# A helical minibinder against a Myxococcia four-helix bundle protein

The starting design is a 70-residue minibinder that lays its fourth helix, and the loop before it, against a four-helix bundle protein from Myxococcia.

Target: MFDALEISLQFLERLVPVETRIRQRSAALAKQLANASESISLNLGEGRMRRDGDRRRHYEMAAGSASEVTVALRIAVAKRYVSAAEIAEVEALLDRVRAMLYRLTER

Starting design: DRKAIADEADALFEKVDSADATDEDLDAGAAFLIKNGQISEAEKKEIRAEGTSKQMFADLLDLYEDDLKQ

This is the structural model for those sequences.
């Protein structure tokens, strides 16, 4: 049985080399990417320990962080710190997490 | 009426969230969610294909119960 937290941790694991390459070109963007991506997993873990409105609020924070990560990766491609091909795998994992969060938060 | 639906959602949540949840428990939770407009049949298929049914159905039941109590 997979859950959103496990998928988000797989995303973090696969993100490491991408983040490293981005950091070589922009330490600021890499730091923003690291913070936002870790926030996804932390809020998914916290939401699992809550119920009702508290759970919803943490999942909403995770969704916001996931959107921030999406934008950070798109910036990195636009500035040619990485290529679209280099991030395809991590984007697929992120899309899975975002789809789960959309179902949980857009009700 | 809303209280009865919320009580059913809570009962299903307890079964789906249980360590001993069966496929029948998961299917019952999903059917309830579909009947009450919380997910579609297509969304159920996507969730099952992703292998996340237990978490997703449990969370959706919890959040729907919360919505009904407000």
């Amino acid at each position: 049985m997979f859950d959103a937290l496990e998928i988000s941790l797989q995303f973090l694991e696969r993100l490491v080399p991408v983040e490293t390459r981005i950091r070589q070109r922009s330490a600021a963007l890499a730091k923003q990417l690291a913070n936002a991506s870790e926030s996804i997993s932390l809020n998914l873990g916290e939401g699992r320990m809550r119920r009702d409105g508290d759970r919803r609020r943490h999942y909403e924070m995770a969704a916001g962080s996931a959107s921030e990560v999406t934008v950070a990766l798109r910036i990195a491609v636009a500035k040619r710190y990485v290529s679209a091909a280099e991030i395809a795998e991590v984007e697929a994992l992120l899309d899975r997490v975002r789809a789960m969060l959309y179902r949980l938060t857009e009700r | 009426d809303r209280k009865a639906i919320a009580d059913e959602a809570d009962a299903l949540f307890e079964k789906v969230d249980s360590a001993d949840a069966t496929d029948e428990d998961l299917d019952a939770g999903a059917a309830f969610l579909i009947k009450n407009g919380q997910i579609s049949e297509a969304e159920k298929k996507e969730i099952r294909a992703e292998g996340t049914s237990k978490q997703m159905f449990a969370d959706l039941l919890d959040l729907y119960e919360d919505d009904l109590k407000q």

The binder's loop meets the target's N-terminus, while its Met56, Leu60 and Leu63 gather around target Leu104. Binder Asp59, Asp62, Glu65, Asp66 and Asp67 form salt bridges across a basic patch comprising target Arg51, Arg55 and Arg56. All structures and outcomes here are computed predictions, untested by experiment. Each trial alters the parent, meaning the best design so far.

## 1. M56N

M56N is predicted to impair binding. In helix 4, methionine lies against target Met100, Arg103 and Leu104, whereas asparagine only grazes target Asp3. The shorter, polar side chain probably cannot reach this patch.

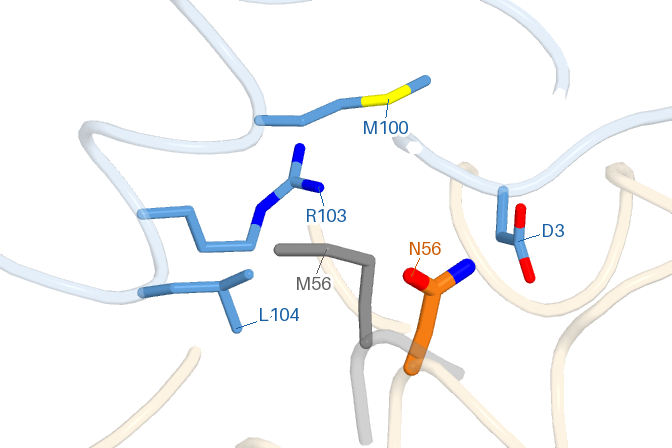
M56N near target Met100, Arg103 and Leu104, with the old side chain gray, the new one orange and target residues blue. Here and below, any dashes link polar atoms that lie close in one sampled model; the text follows the consensus of the predictions, so the two can differ.

## 2. L63R

With L63R, the modelled interaction gets weaker. The helix 4 leucine contacts target Arg55, Arg56 and Leu104. Arginine hydrogen-bonds to the backbone of target Arg103 and Glu106, but leaves Leu104 and brings positive charge near Arg56, costs that seem to dominate here.

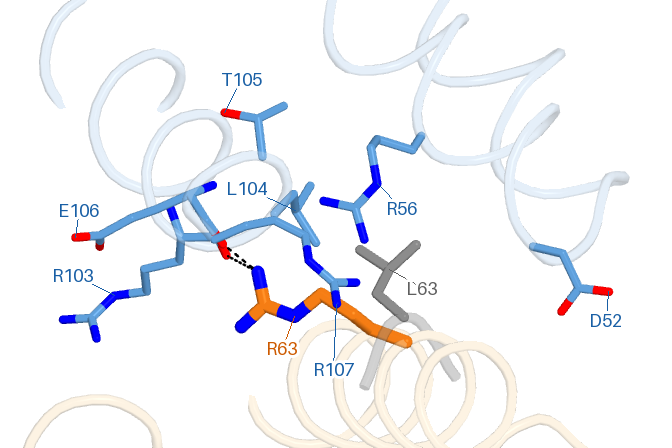
L63R among target Arg56, Arg103, Leu104 and Glu106.

## 3. E65Q

E65Q is predicted to improve binding. This helix 4 position trades a salt bridge with target Arg51 for a hydrogen bond to target Asp52. A neutral amide may help because binder Asp62 and Asp66 already crowd that aspartate with negative charge. The change is carried forward.

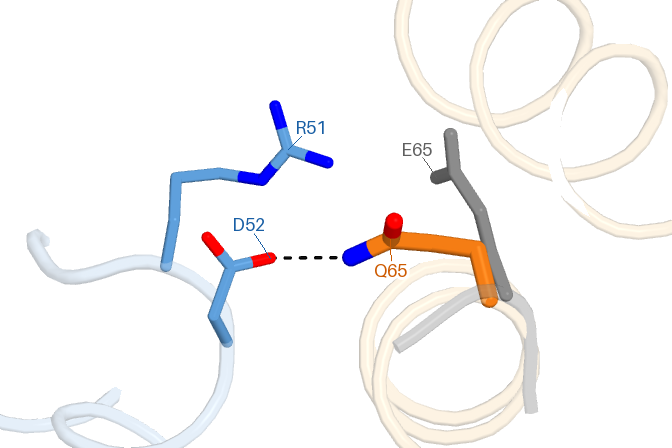
E65Q beside target Arg51 and Asp52.

## 4. T52W/M56E

T52W/M56E underperforms the new parent in silico. In the loop, threonine only brushes target Met1, while tryptophan reaches target Phe2, Asp3 and Met100. Binder Glu56 forms a salt bridge with target Arg103 but gives up methionine's contact with Leu104. Neither change can be blamed separately.

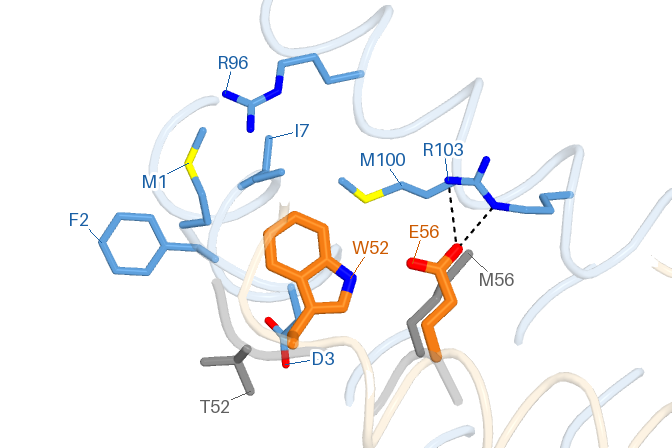
T52W/M56E with target Phe2, Asp3, Met100 and Arg103.

## 5. L63R

On the parent carrying Gln65, L63R leaves predicted binding about the same. Arginine again exchanges leucine's nonpolar contacts for hydrogen bonds to the backbone of target Arg103 and Glu106. The binder shifts, and its Glu50 switches from target Arg96 to Arg103, perhaps offsetting the loss. The change is not kept.

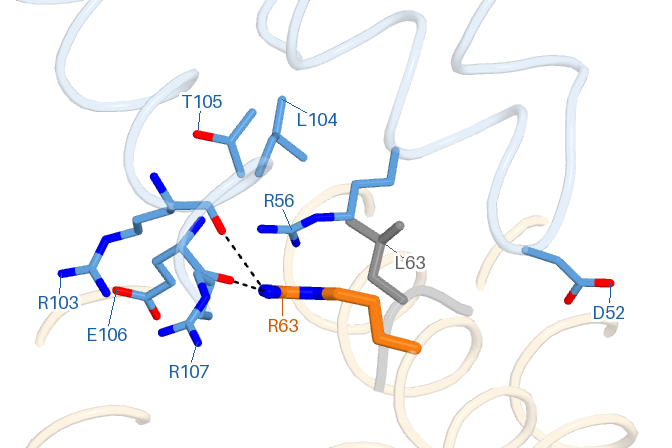
L63R alongside target Arg56, Arg103 and Glu106.

## 6. E14D/T52W

E14D/T52W gives a poorer predicted binder. Shortening Glu14 in helix 1 removes its salt bridge with target Arg51, while tryptophan again covers target Phe2, Asp3 and Met100. The lost bridge is a plausible cause, although tryptophan may also contribute.

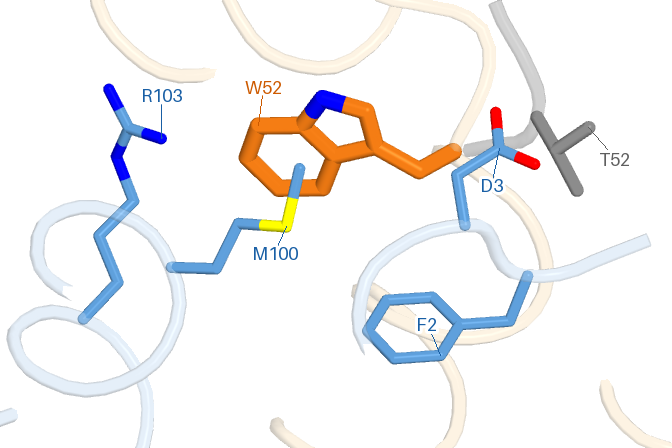
T52W near target Phe2, Asp3 and Met100, with the old binder laid onto the new pose.

## 7. A21P/M56E

A21P/M56E performs much like the parent in silico and is not retained. Loop position 21 makes no lasting target contact with either side chain. Binder Glu56 loses target Leu104 but still lies along Arg103 and adds a salt bridge to it, which may explain why glutamate seems better tolerated than asparagine.

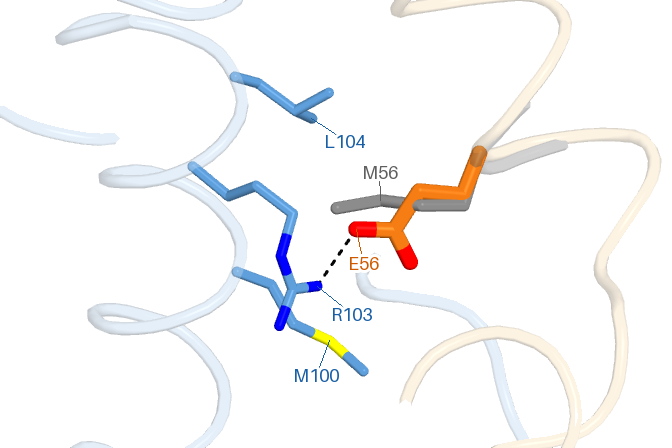
M56E facing target Met100, Arg103 and Leu104.

## 8. L63E

With L63E, the modelled interface deteriorates sharply. The binder cannot be placed reliably, so its new contacts are unknown. Glutamate presumably offers neither leucine's nonpolar surface for target Leu104 nor arginine's hydrogen-bond donors for the target backbone.

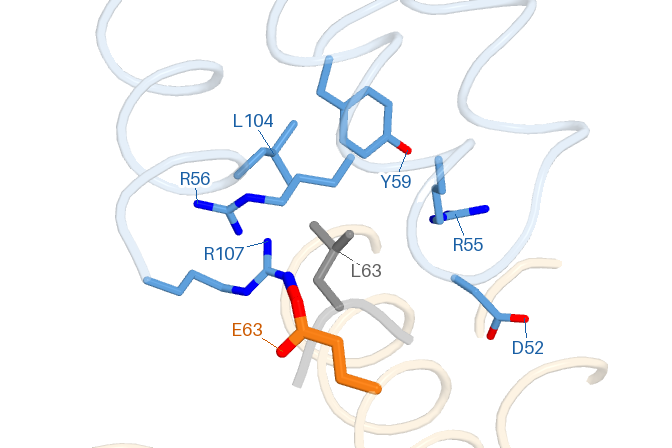
L63E with target Arg55, Arg56 and Leu104.

## 9. E50M

E50M is predicted to impair binding severely. The parent's loop glutamate forms a salt bridge with target Arg96 and a backbone hydrogen bond with target Phe2. Methionine yields no dependable arrangement, suggesting that charge or polarity here helps seat the loop.

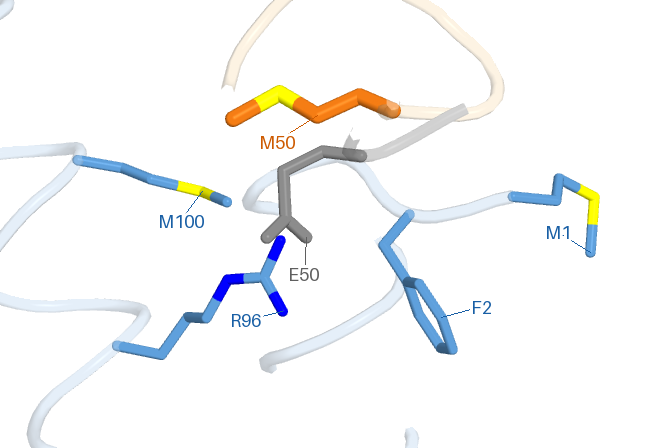
E50M near target Phe2, Arg96 and Met100.

## 10. Q55Y/Q65Y

Q55Y/Q65Y makes a far poorer predicted binder. In the parent's helix 4, Gln55 rests against target Asp3 and Arg48, and Gln65 hydrogen-bonds to target Asp52. Bulky rings may fit badly at either site, but the variant's placement is too uncertain to tell.

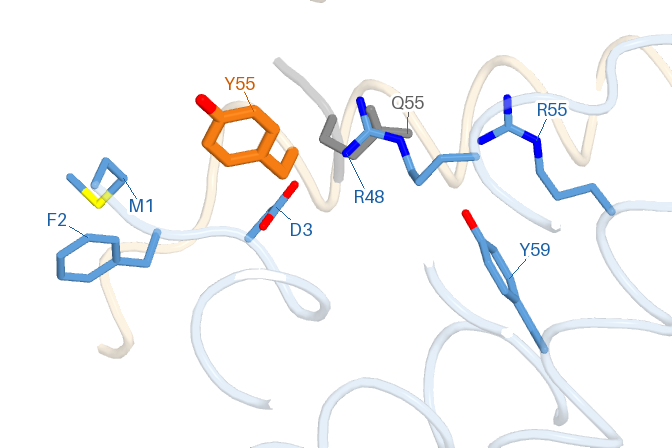
Q55Y beside target Asp3, Arg48 and Tyr59.

## 11. E50I

The modelled interaction gets much weaker with E50I. Isoleucine touches target Met1 and Phe2, but the salt bridge to Arg96 and backbone bond to Phe2 disappear. As with methionine, nonpolar surface appears a poor substitute for an acid near the target's arginines.

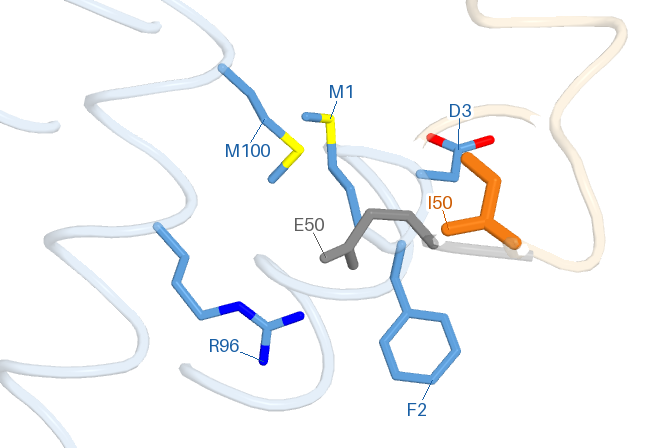
E50I with target Met1, Phe2 and Arg96.

## 12. D59I

D59I greatly underperforms in silico. In the middle of helix 4, aspartate pairs with target Arg55, hydrogen-bonds to Tyr59 and touches Leu104. Isoleucine can make neither polar interaction, which probably explains why no trustworthy binding geometry emerges.

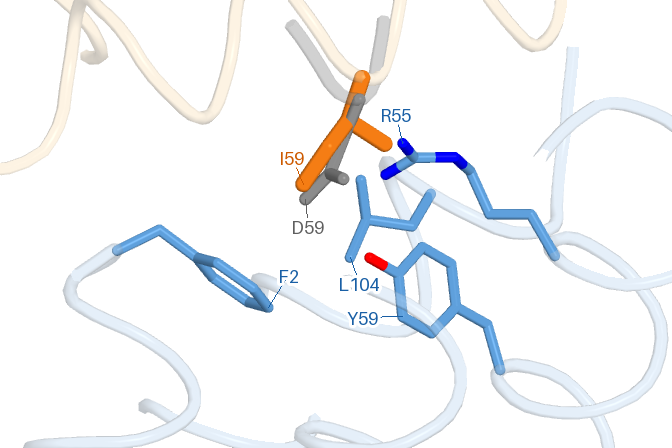
D59I facing target Arg55, Tyr59 and Leu104.

## 13. F13H/I47Q

F13H/I47Q is predicted to impair binding substantially. In helix 1, histidine preserves phenylalanine's contact with target Arg51 and adds a hydrogen bond. In helix 3, glutamine loses isoleucine's marginal contact with target Arg103. These modest differences do not explain so large a decline.

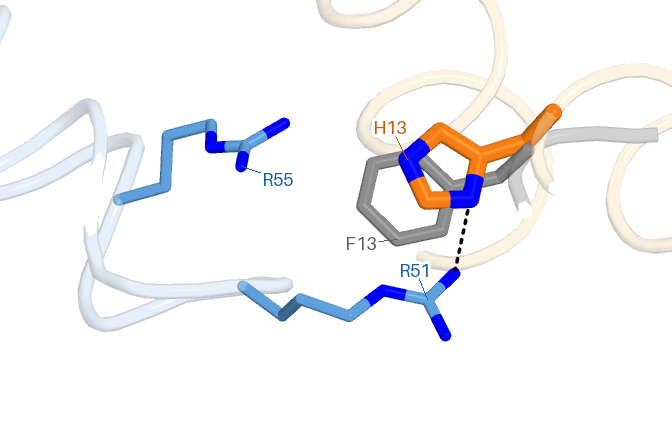
F13H beside target Arg51 and Arg55.

## 14. L60Y

The modelled interface deteriorates with L60Y. The helix 4 leucine contacts target Leu104, and tyrosine also reaches Arg103 and Arg107. Meanwhile, binder Leu63 loses contact with target Arg55, so the larger ring may disturb the neighbouring fit.

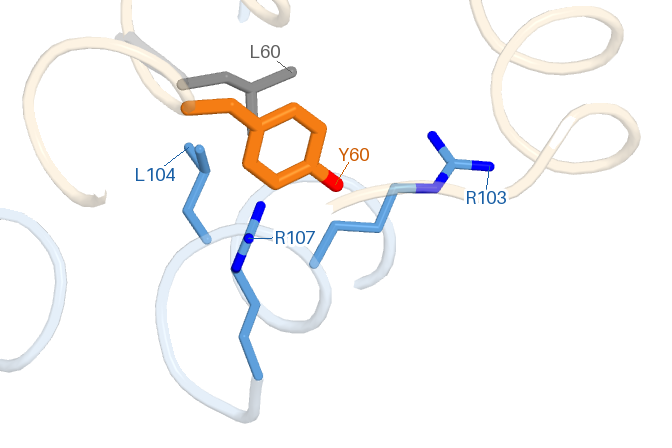
L60Y near target Arg103, Leu104 and Arg107.

## 15. D62F

D62F yields a poorer predicted binder. Phenylalanine in helix 4 stays against target Arg51 and Arg55 but lacks aspartate's salt bridges to them and its hydrogen bond to the Asp52 backbone. Binder Gln65 also loses its bond to Asp52. These losses apparently outweigh any relief of charge repulsion.

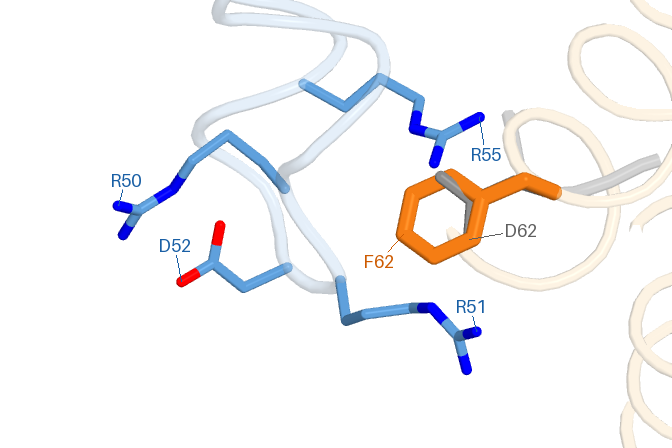
D62F among target Arg51, Asp52 and Arg55.

## 16. F13E/E50W

With F13E/E50W, the modelled interaction becomes far weaker. The changes remove the ring lying against target Arg51 and the acid paired with target Arg96, and the complex is no longer reliably defined. This agrees with earlier replacements of binder Glu50, though F13E may share responsibility.

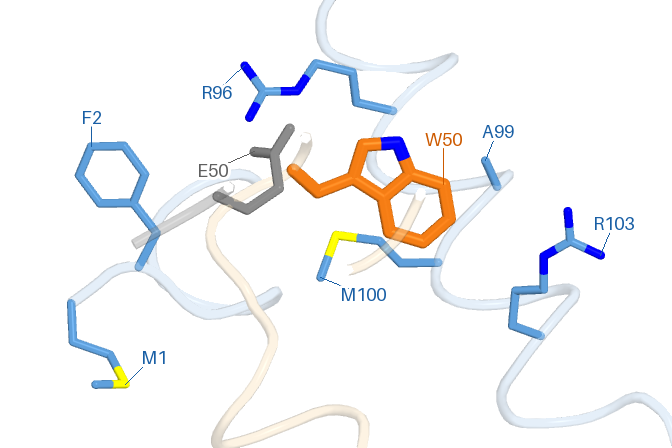
E50W with target Phe2, Arg96, Met100 and Arg103.

## 17. T52W/L63R

T52W/L63R outperforms the parent in silico by a wide margin, and both changes are kept. The binder shifts, and where its threonine only skimmed target Met1, tryptophan now nestles against Phe2, Met100, Arg103 and Leu104. Binder Arg63 hydrogen-bonds to the backbone of target Arg103 and Glu106, despite remaining near Arg56.

Because L63R alone makes little difference on this parent, the gain requires tryptophan. Yet both earlier pairs containing T52W underperform, suggesting cooperation: the shift accompanying arginine may let tryptophan reach target Leu104 and replace the contact that leucine supplied.

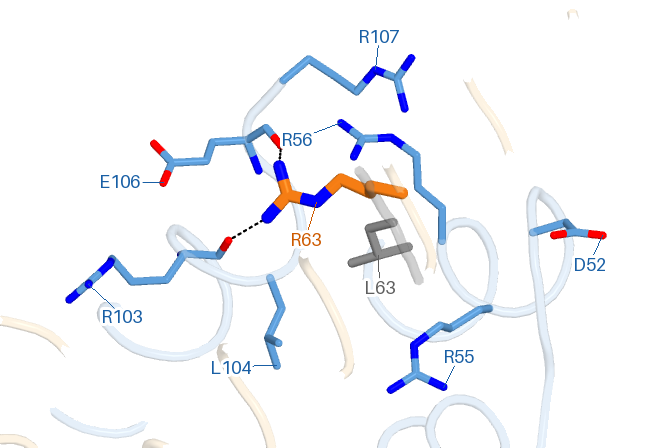
L63R with target Arg56, Arg103, Leu104 and Glu106.

The best design overall is T52W/L63R/E65Q, a far better predicted binder than the start, with a confidently modelled interface.

Final design: DRKAIADEADALFEKVDSADATDEDLDAGAAFLIKNGQISEAEKKEIRAEGWSKQMFADLLDRYQDDLKQ

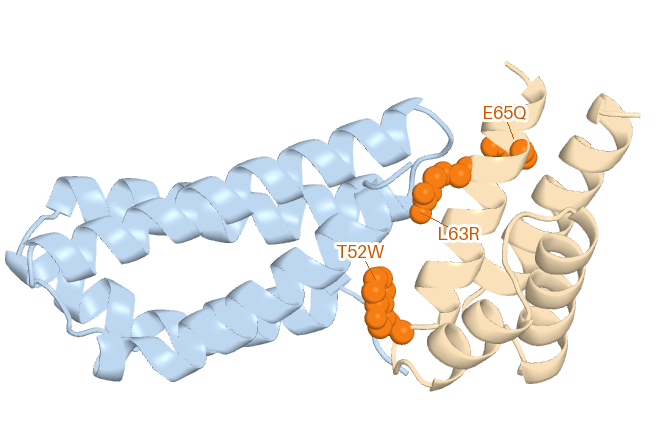
The final complex, with the target pale blue, the binder pale orange and the side chains of T52W/L63R/E65Q as orange spheres.

## What the predictions favor

The predictions favor a large aromatic residue at binder position 52, covering target Phe2, Met100 and Leu104, together with arginine at 63 to engage the target backbone. Neither shows a benefit without the other in these trials.

Around this core, they favor acids facing the target's arginines: binder Glu50 for Arg103, Asp59 for Arg55, and Asp62, with Asp10 and Glu14, for Arg51. Neutral glutamine suits position 65 beside target Asp52, and position 56 appears to need enough length to reach target Arg103. Binder Phe13 and Gln55 seem worth preserving, though the evidence comes only from paired changes.

They disfavor hydrophobic replacements at binder positions 50, 59 and 62, glutamate at 63, asparagine at 56 and tyrosine at 60. Touching more of this target does not by itself improve predicted binding, particularly when a charge pair is sacrificed.